# Side-chain swaps in a minibinder against a nucleotidyltransferase family protein

Our target, a nucleotidyltransferase family protein from Coriobacteriia (possibly one domain of it): MCVDRPFDQCHRVYPTQQRKVRELIDDIARDDAVESIAVFGSSVTERCHRGSDVDVYVEMASDRNPVTEAHDFLFDLWTNYTADGGLKAEIARTGVTVYGKRSDALR

Our starting design, a 90-residue minibinder: NPPRYEFKSLEEVLDFMELVKGFIDVYLEEAKKGIKDPQIKEDISRHSKMFIEEIDDFLENQAAEMPEEIVEEMKEFREQLIEILELLKQ

Co-folded model of the target and the binder:
């Protein structure tokens, strides 16, 4: 259902953003402390356009930021340790989980 | 005043067109076969409308500065996106 390399719920992300999100998943998920990645903000709304930033929320197993590389697009990264309660509530309502570590592997 | 995002180069136009073509290649045929999942229908409809808006912005504001082949292909994409929307109404 996705245009290129698929990821969880990719059809909910505007296609101009799907490559950006795929690259972020490939980058961020290399960090073993990453439990899940969600996209929120414009990339999952009608307000998105091809130049929109990507807003990501990363659930971390420990209180630190994930390791990230530089990319040719703008993105903002929040974690369960850096996002306040208001933002977490917004993400819970409107966010799209695009990566989750398999629960069998976590046990 | 609301900011307008313009294509900054021919390369950006070509990159966008490749994405639109890939989307059409997948979803035009799926729409002709009949998409059953209501969530997928809604997502594809939304994305088709968003692509049309970006194409309309290009045609109104930047097409005069672009090769004729590019402009004609964008118009063709627009027609195909409208076809997807019409099929999804069924």
């Amino acid at each position: 259902m996705c245009v290129d390399r698929p990821f969880d719920q990719c059809h909910r992300v505007y296609p101009t953003q799907q490559r950006k999100v795929r690259e972020l998943i490939d980058d961020i998920a290399r960090d073993d402390a990453v439990e899940s990645i969600a996209v929120f903000g414009s990339s999952v709304t009608e307000r998105c356009h091809r130049g929109s930033d990507v807003d990501v929320y990363v659930e971390m197993a420990s209180d630190r930021n994930p390791v990230t590389e530089a990319h040719d697009f703008l993105f903002d990264l929040w974690t369960n340790y850096t996002a306040d309660g208001g933002l977490k509530a917004e993400i819970a309502r409107t966010g799209v989980t695009v990566y989750g570590k398999r629960s069998d592997a976590l046990r | 005043n609301p900011p307008r995002y313009e294509f900054k180069s021919l390369e950006e136009v070509l990159d966008f067109m490749e994405l639109v073509k890939g989307f059409i290649d997948v979803y035009l045929e799926e729409a002709k076969k009949g998409i059953k999942d209501p969530q997928i229908k809604e997502d594809i409809s939304r994305h088709s409308k968003m692509f049309i808006e970006e194409i309309d912005d290009f045609l109104e504001n930047q097409a005069a500065e672009m090769p004729e082949e590019i402009v004609e292909e964008m118009k063709e994409f627009r027609e195909q996106l409208i076809e997807i929307l019409e099929l999804l109404k069924q």

The site comprised target His11, Arg12, Pro15 and Thr16 in helices, with Met1, Val13, Tyr14, Val44 to Glu46 and Cys48 to Gly51 in loops. The binder faced it with an early loop and two helices.

However believable they seem, all the structures and binding effects here were computed, never measured. We'll compare each variant with the reference, the best design up to that point.

## 1. p.Tyr5Leu/p.Glu54Phe

Let's begin around target Arg50. The binder's loop residue Tyr5 lay against target His49, Arg50 and Gly51, while Glu54, in helix 2, formed a salt bridge with Arg50 and hydrogen-bonded to its backbone and to target Tyr14. This variant came out far behind in the prediction, with no reliable placement. Phenylalanine offers neither charge nor hydrogen bonds, a likely cost.

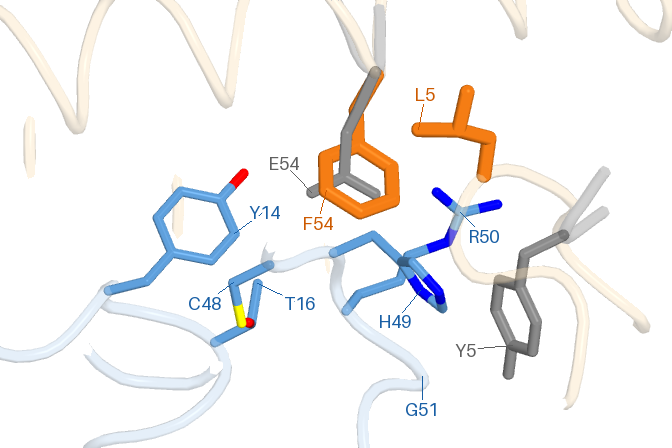
p.Tyr5Leu/p.Glu54Phe overlaid on the reference pose near target Tyr14, His49 and Arg50, with old side chains gray, new ones orange and target residues blue. Each close-up shows one of several predicted models, with close polar atoms joined by dashes; a bond that most other predictions lack is treated as absent in the text.

## 2. p.Phe7Tyr/p.Glu54Ala

Phe7, also in the binder's loop, rested on target Arg50, the salt-bridge partner of Glu54. The pair was predicted to be severely damaging, and the binding geometry became uncertain. Losing the carboxylate probably mattered more than gaining a hydroxyl.

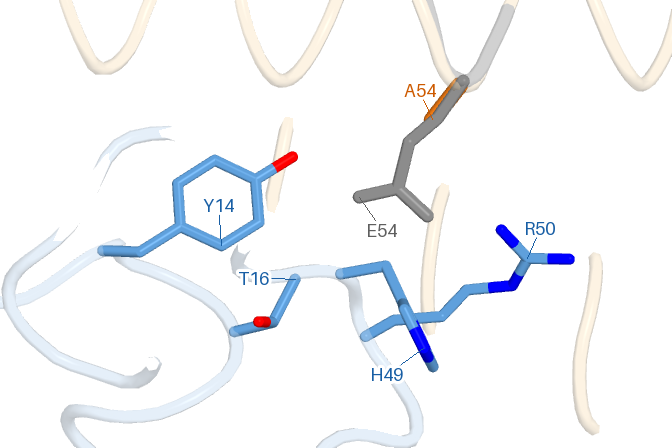
p.Glu54Ala overlaid on the reference pose, beside target Tyr14 and Arg50.

## 3. p.Tyr27His/p.Met50Pro

In helix 1, binder Tyr27 hydrogen-bonded to the backbone of target Met1. In helix 2, Met50 nestled against target Tyr14, Glu46 and Cys48. These swaps were predicted to be strongly deleterious, leaving no trustworthy complex. Proline lacks the backbone NH that a helix needs, so it may have distorted helix 2.

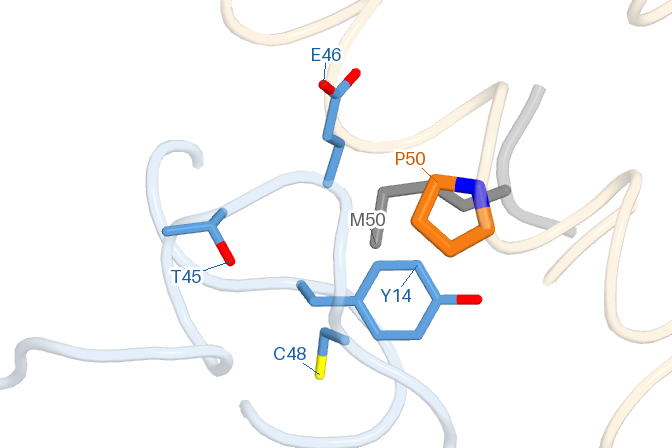
p.Met50Pro beside target Tyr14, Glu46 and Cys48.

## 4. p.Arg46Gln/p.Phe51Val

Staying on helix 2, binder Arg46 touched target Glu46, and Phe51 covered target Tyr14 and Pro15. The variant came out behind in the prediction and could not be placed with confidence. Valine may have left those rings uncovered, while glutamine removed a positive charge beside an acid.

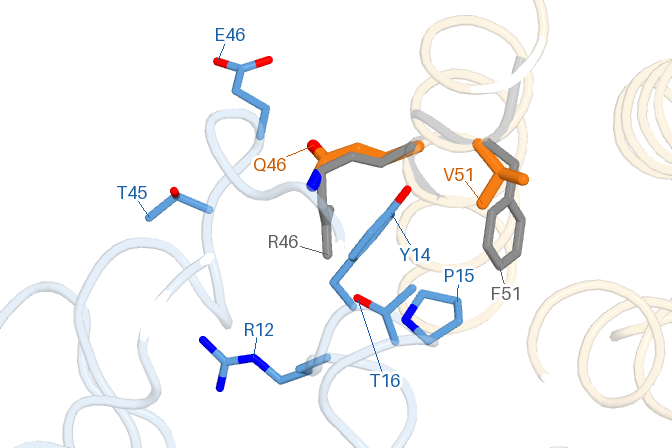
p.Arg46Gln/p.Phe51Val near target Tyr14, Pro15 and Glu46.

## 5. p.Asp43Asn/p.Glu54Arg

Binder Asp43, in helix 2, hydrogen-bonded to target His11 and touched Arg12; Glu54 paired with target Arg50. Together, the swaps were predicted to be highly damaging. No clear arrangement emerged, plausibly because arginine now faced arginine.

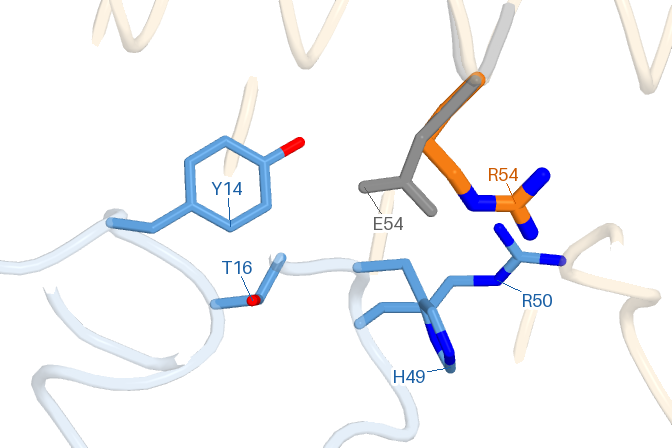
p.Glu54Arg overlaid on the reference pose, near target Tyr14 and Arg50.

## 6. p.Tyr5Phe/p.Glu54Asp

Now consider trimming the binder's Tyr5 by a hydroxyl and Glu54 by a methylene, both beside target His49 and Arg50. This was predicted to be deleterious, and the docking was uncertain. Aspartate kept the charge but perhaps lacked the reach, though the loop swap may have contributed.

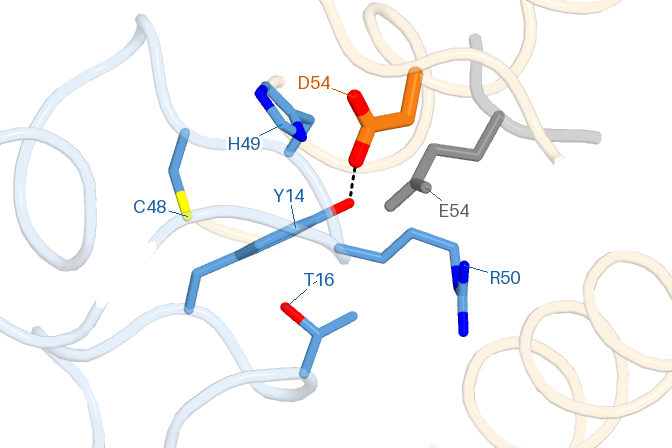
p.Glu54Asp beside target Tyr14, His49 and Arg50.

## 7. p.Phe7Val/p.Phe23Met

Binder Phe7 leaned on target Arg50, and Phe23, in helix 1, on target Pro15. In the prediction this variant came out behind, without a dependable fit. Aromatic faces suit both arginine and proline, so either lost ring could have been responsible.

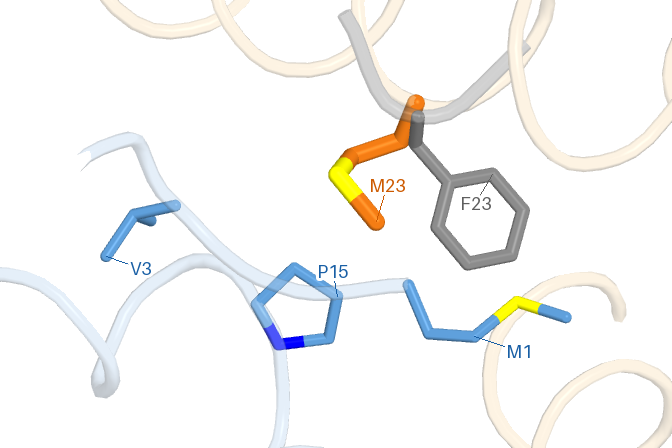
p.Phe23Met near target Met1, Val3 and Pro15.

## 8. p.Glu6Phe/p.Glu54Lys

Glu6, in the binder's loop, only grazed target Arg50, whereas Glu54 held it by a salt bridge. The combination was predicted to be very damaging, and its position on the target was unresolved. Lysine presumably turned attraction into repulsion.

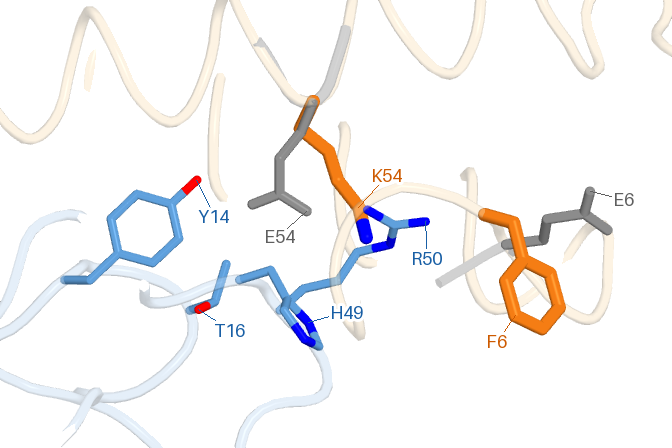
p.Glu6Phe/p.Glu54Lys overlaid on the reference pose, around target Tyr14 and Arg50.

## 9. p.Glu6Pro/p.Asp15Glu

Binder Glu6 again brushed target Arg50, and Asp15, in helix 1, had no lasting contact with the target. This variant came out far ahead in the prediction and became the reference, carrying both swaps forward.

Pro6 still only brushed Arg50 and Glu15 stayed out of contact, so the contacts don't explain the gain. Proline may have stiffened the loop, or glutamate, a better helix former than aspartate, may have steadied helix 1.

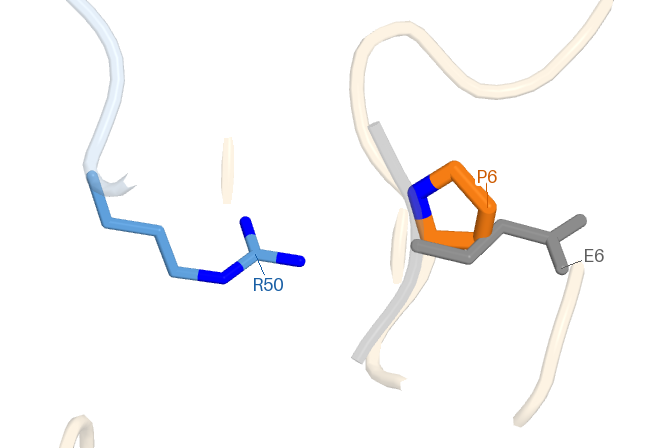
p.Glu6Pro next to target Arg50.

## 10. p.Ile40Leu/p.Lys49Arg

Back on helix 2, binder Ile40 scarcely reached target His11, and Lys49 had no stable partner on the target. The swaps were predicted to be beneficial, and both joined the reference.

Leu40 now sat against His11, and Arg49 formed a salt bridge with target Glu46. Leucine's different branching and arginine's broad charged tip may each have helped.

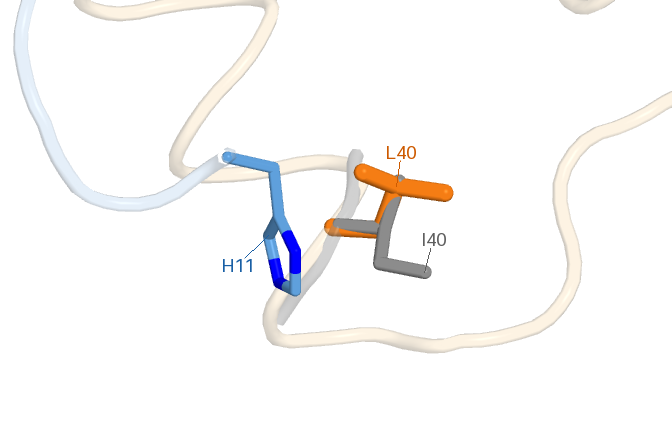
p.Ile40Leu beside target His11.

## 11. p.Phe7Val/p.His47Leu

Binder Phe7 lay on target Arg50. His47, in helix 2, ran along target Arg12 to Pro15 and hydrogen-bonded to the Tyr14 backbone. The prediction put this variant far behind, with no convincing placement. Leucine's side chain cannot satisfy polar backbone groups, which probably compounded the loss of the loop's ring.

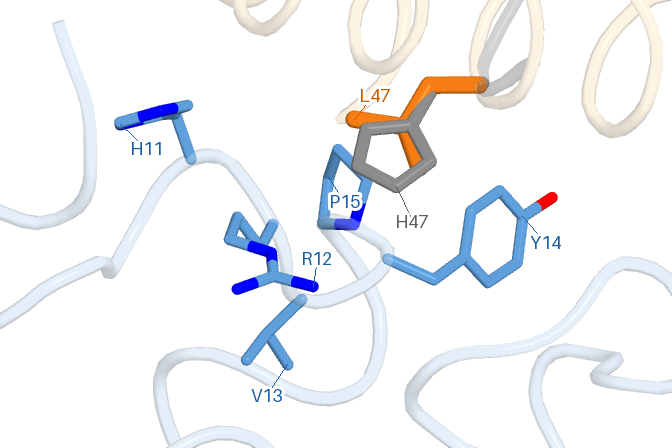
p.His47Leu overlaid on the reference pose, along target His11 to Pro15.

## 12. p.Tyr5Gln/p.Glu54Val

Binder Tyr5 rested against target His49 and Arg50, and Glu54 linked target Tyr14 and Arg50. Replacing them was predicted to be strongly deleterious. The complex was poorly defined, perhaps because both an aromatic surface and a salt bridge were gone.

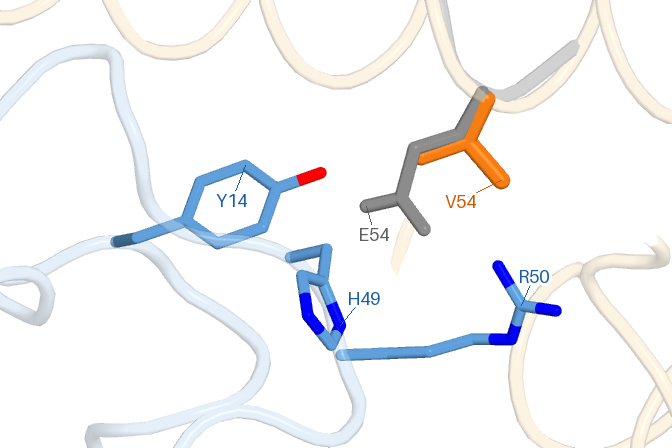
p.Glu54Val overlaid on the reference pose, beside target Tyr14, His49 and Arg50.

## 13. p.Leu19Met/p.Glu54Met

In helix 1, binder Leu19 touched target Thr16, while Glu54 engaged target Tyr14 and Arg50. The methionines were predicted to be severely damaging, and no binding mode was secure. Methionine roughly matches glutamate's length, suggesting that reach without charge was insufficient at position 54.

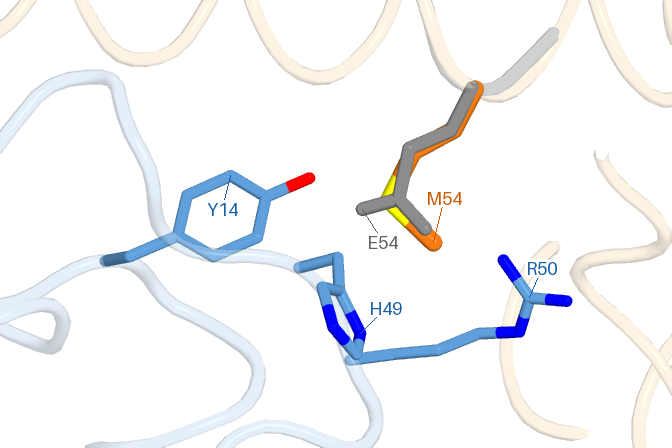
p.Glu54Met overlaid on the reference pose, near target Tyr14 and Arg50.

## 14. p.His47Val/p.Met50Asp

Binder His47 and Met50, a helical turn apart, both contacted target Tyr14, with Met50 also reaching target Glu46 and Cys48. The variant came out far behind in the prediction, its placement doubtful. Valine gave up a hydrogen bond, and aspartate likely clashed in charge with Glu46.

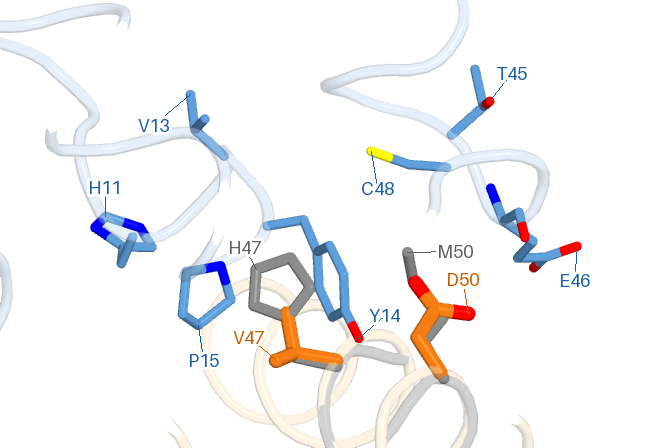
p.His47Val/p.Met50Asp overlaid on the reference pose, near target Tyr14, Glu46 and Cys48.

## 15. p.Phe51Tyr/p.Glu54Leu

Binder Phe51 sat over target Tyr14 and Pro15, near the hydrogen bond from Glu54 to Tyr14. This pairing was predicted to be highly deleterious and gave no credible fit. Losing the acid could have been enough, so we learned little about the tyrosine.

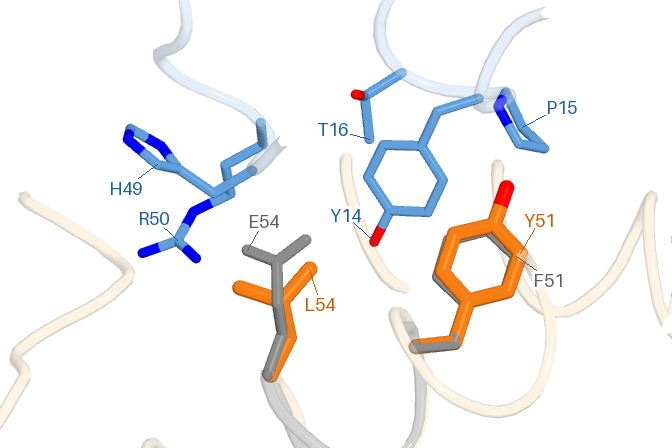
p.Phe51Tyr/p.Glu54Leu overlaid on the reference pose, around target Tyr14, Pro15 and Arg50.

## 16. p.Leu19Ile/p.Met50Leu

Binder Leu19 met target Thr16, and Met50 lay among target Tyr14, Glu46 and Cys48. These swaps were predicted to be advantageous, and the reference took on both.

Ile19 now reached target Pro15 too, and Leu50 kept methionine's partners. Nearby, binder Arg46 gained contact with target Thr45, His47 traded its hydrogen bond to the target's Tyr14 backbone for bonds to the His11 and Val13 backbone, and Asp43 lost its hydrogen bond to His11. A snugger hydrophobic fit is plausible, though neither swap was tested alone.

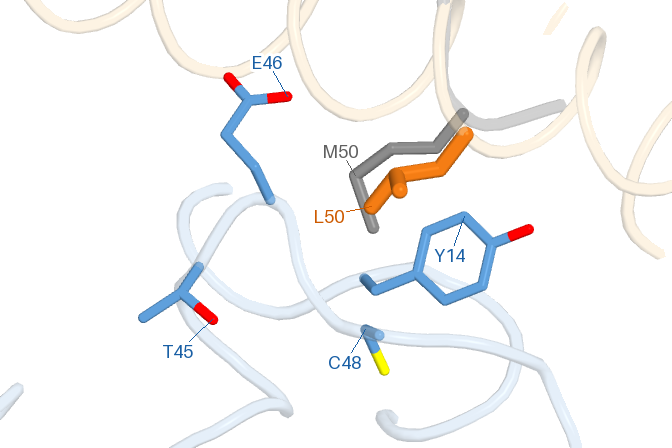
p.Met50Leu among target Tyr14, Glu46 and Cys48.

## 17. p.Phe7Gln/p.Phe23Tyr

Here we return to binder Phe7, on target Arg50, and Phe23, on target Pro15. The variant came out far behind in the prediction.

Tyr23 still contacted Pro15, but Gln7 made no persistent contact. Binder Tyr5 also lost its backbone hydrogen bond to Arg50 and its packing against Arg50 and target Gly51. We might infer that Phe7 had helped hold the whole loop in place.

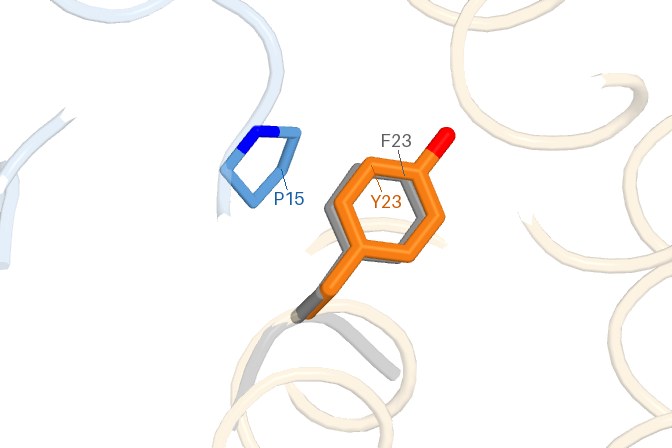
p.Phe23Tyr next to target Pro15.

## What the predictions favor

The best design was variant 16, which combined p.Glu6Pro/p.Asp15Glu, p.Ile40Leu/p.Lys49Arg and p.Leu19Ile/p.Met50Leu. It came out far ahead of the start in the prediction, with a confidently modelled interface in which the backbone of binder Pro6 also hydrogen-bonded to target Arg50.

Here is its sequence: NPPRYPFKSLEEVLEFMEIVKGFIDVYLEEAKKGIKDPQLKEDISRHSRLFIEEIDDFLENQAAEMPEEIVEEMKEFREQLIEILELLKQ

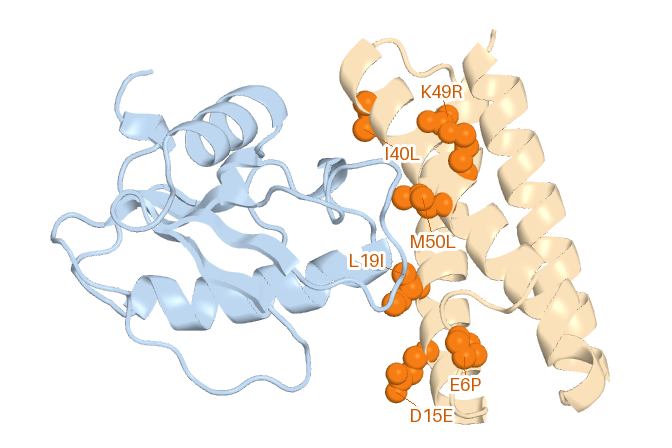
The final complex, with the target pale blue, the binder pale orange and side chains that differ from the start as orange spheres.

So what did this target want? Since swaps always came in pairs, individual roles remain inferences. Around target Arg50, the predictions favored glutamate at binder position 54, with aromatic Tyr5, Phe7 and Phe16 packed alongside and Pro6 in the loop. Across target Tyr14, Pro15 and Thr16, they favored hydrophobic cover from binder Ile19, Phe23, Leu50 and Phe51, with His47 bonding to the nearby target backbone. At the edges, binder Leu40 suited target His11, and binder Arg46 and Arg49 complemented target Glu46.

They argued against replacing binder Glu54, even with aspartate, and against giving up Phe7 or His47. They also disfavored variants with valine at binder position 51, or with proline or an acid at position 50.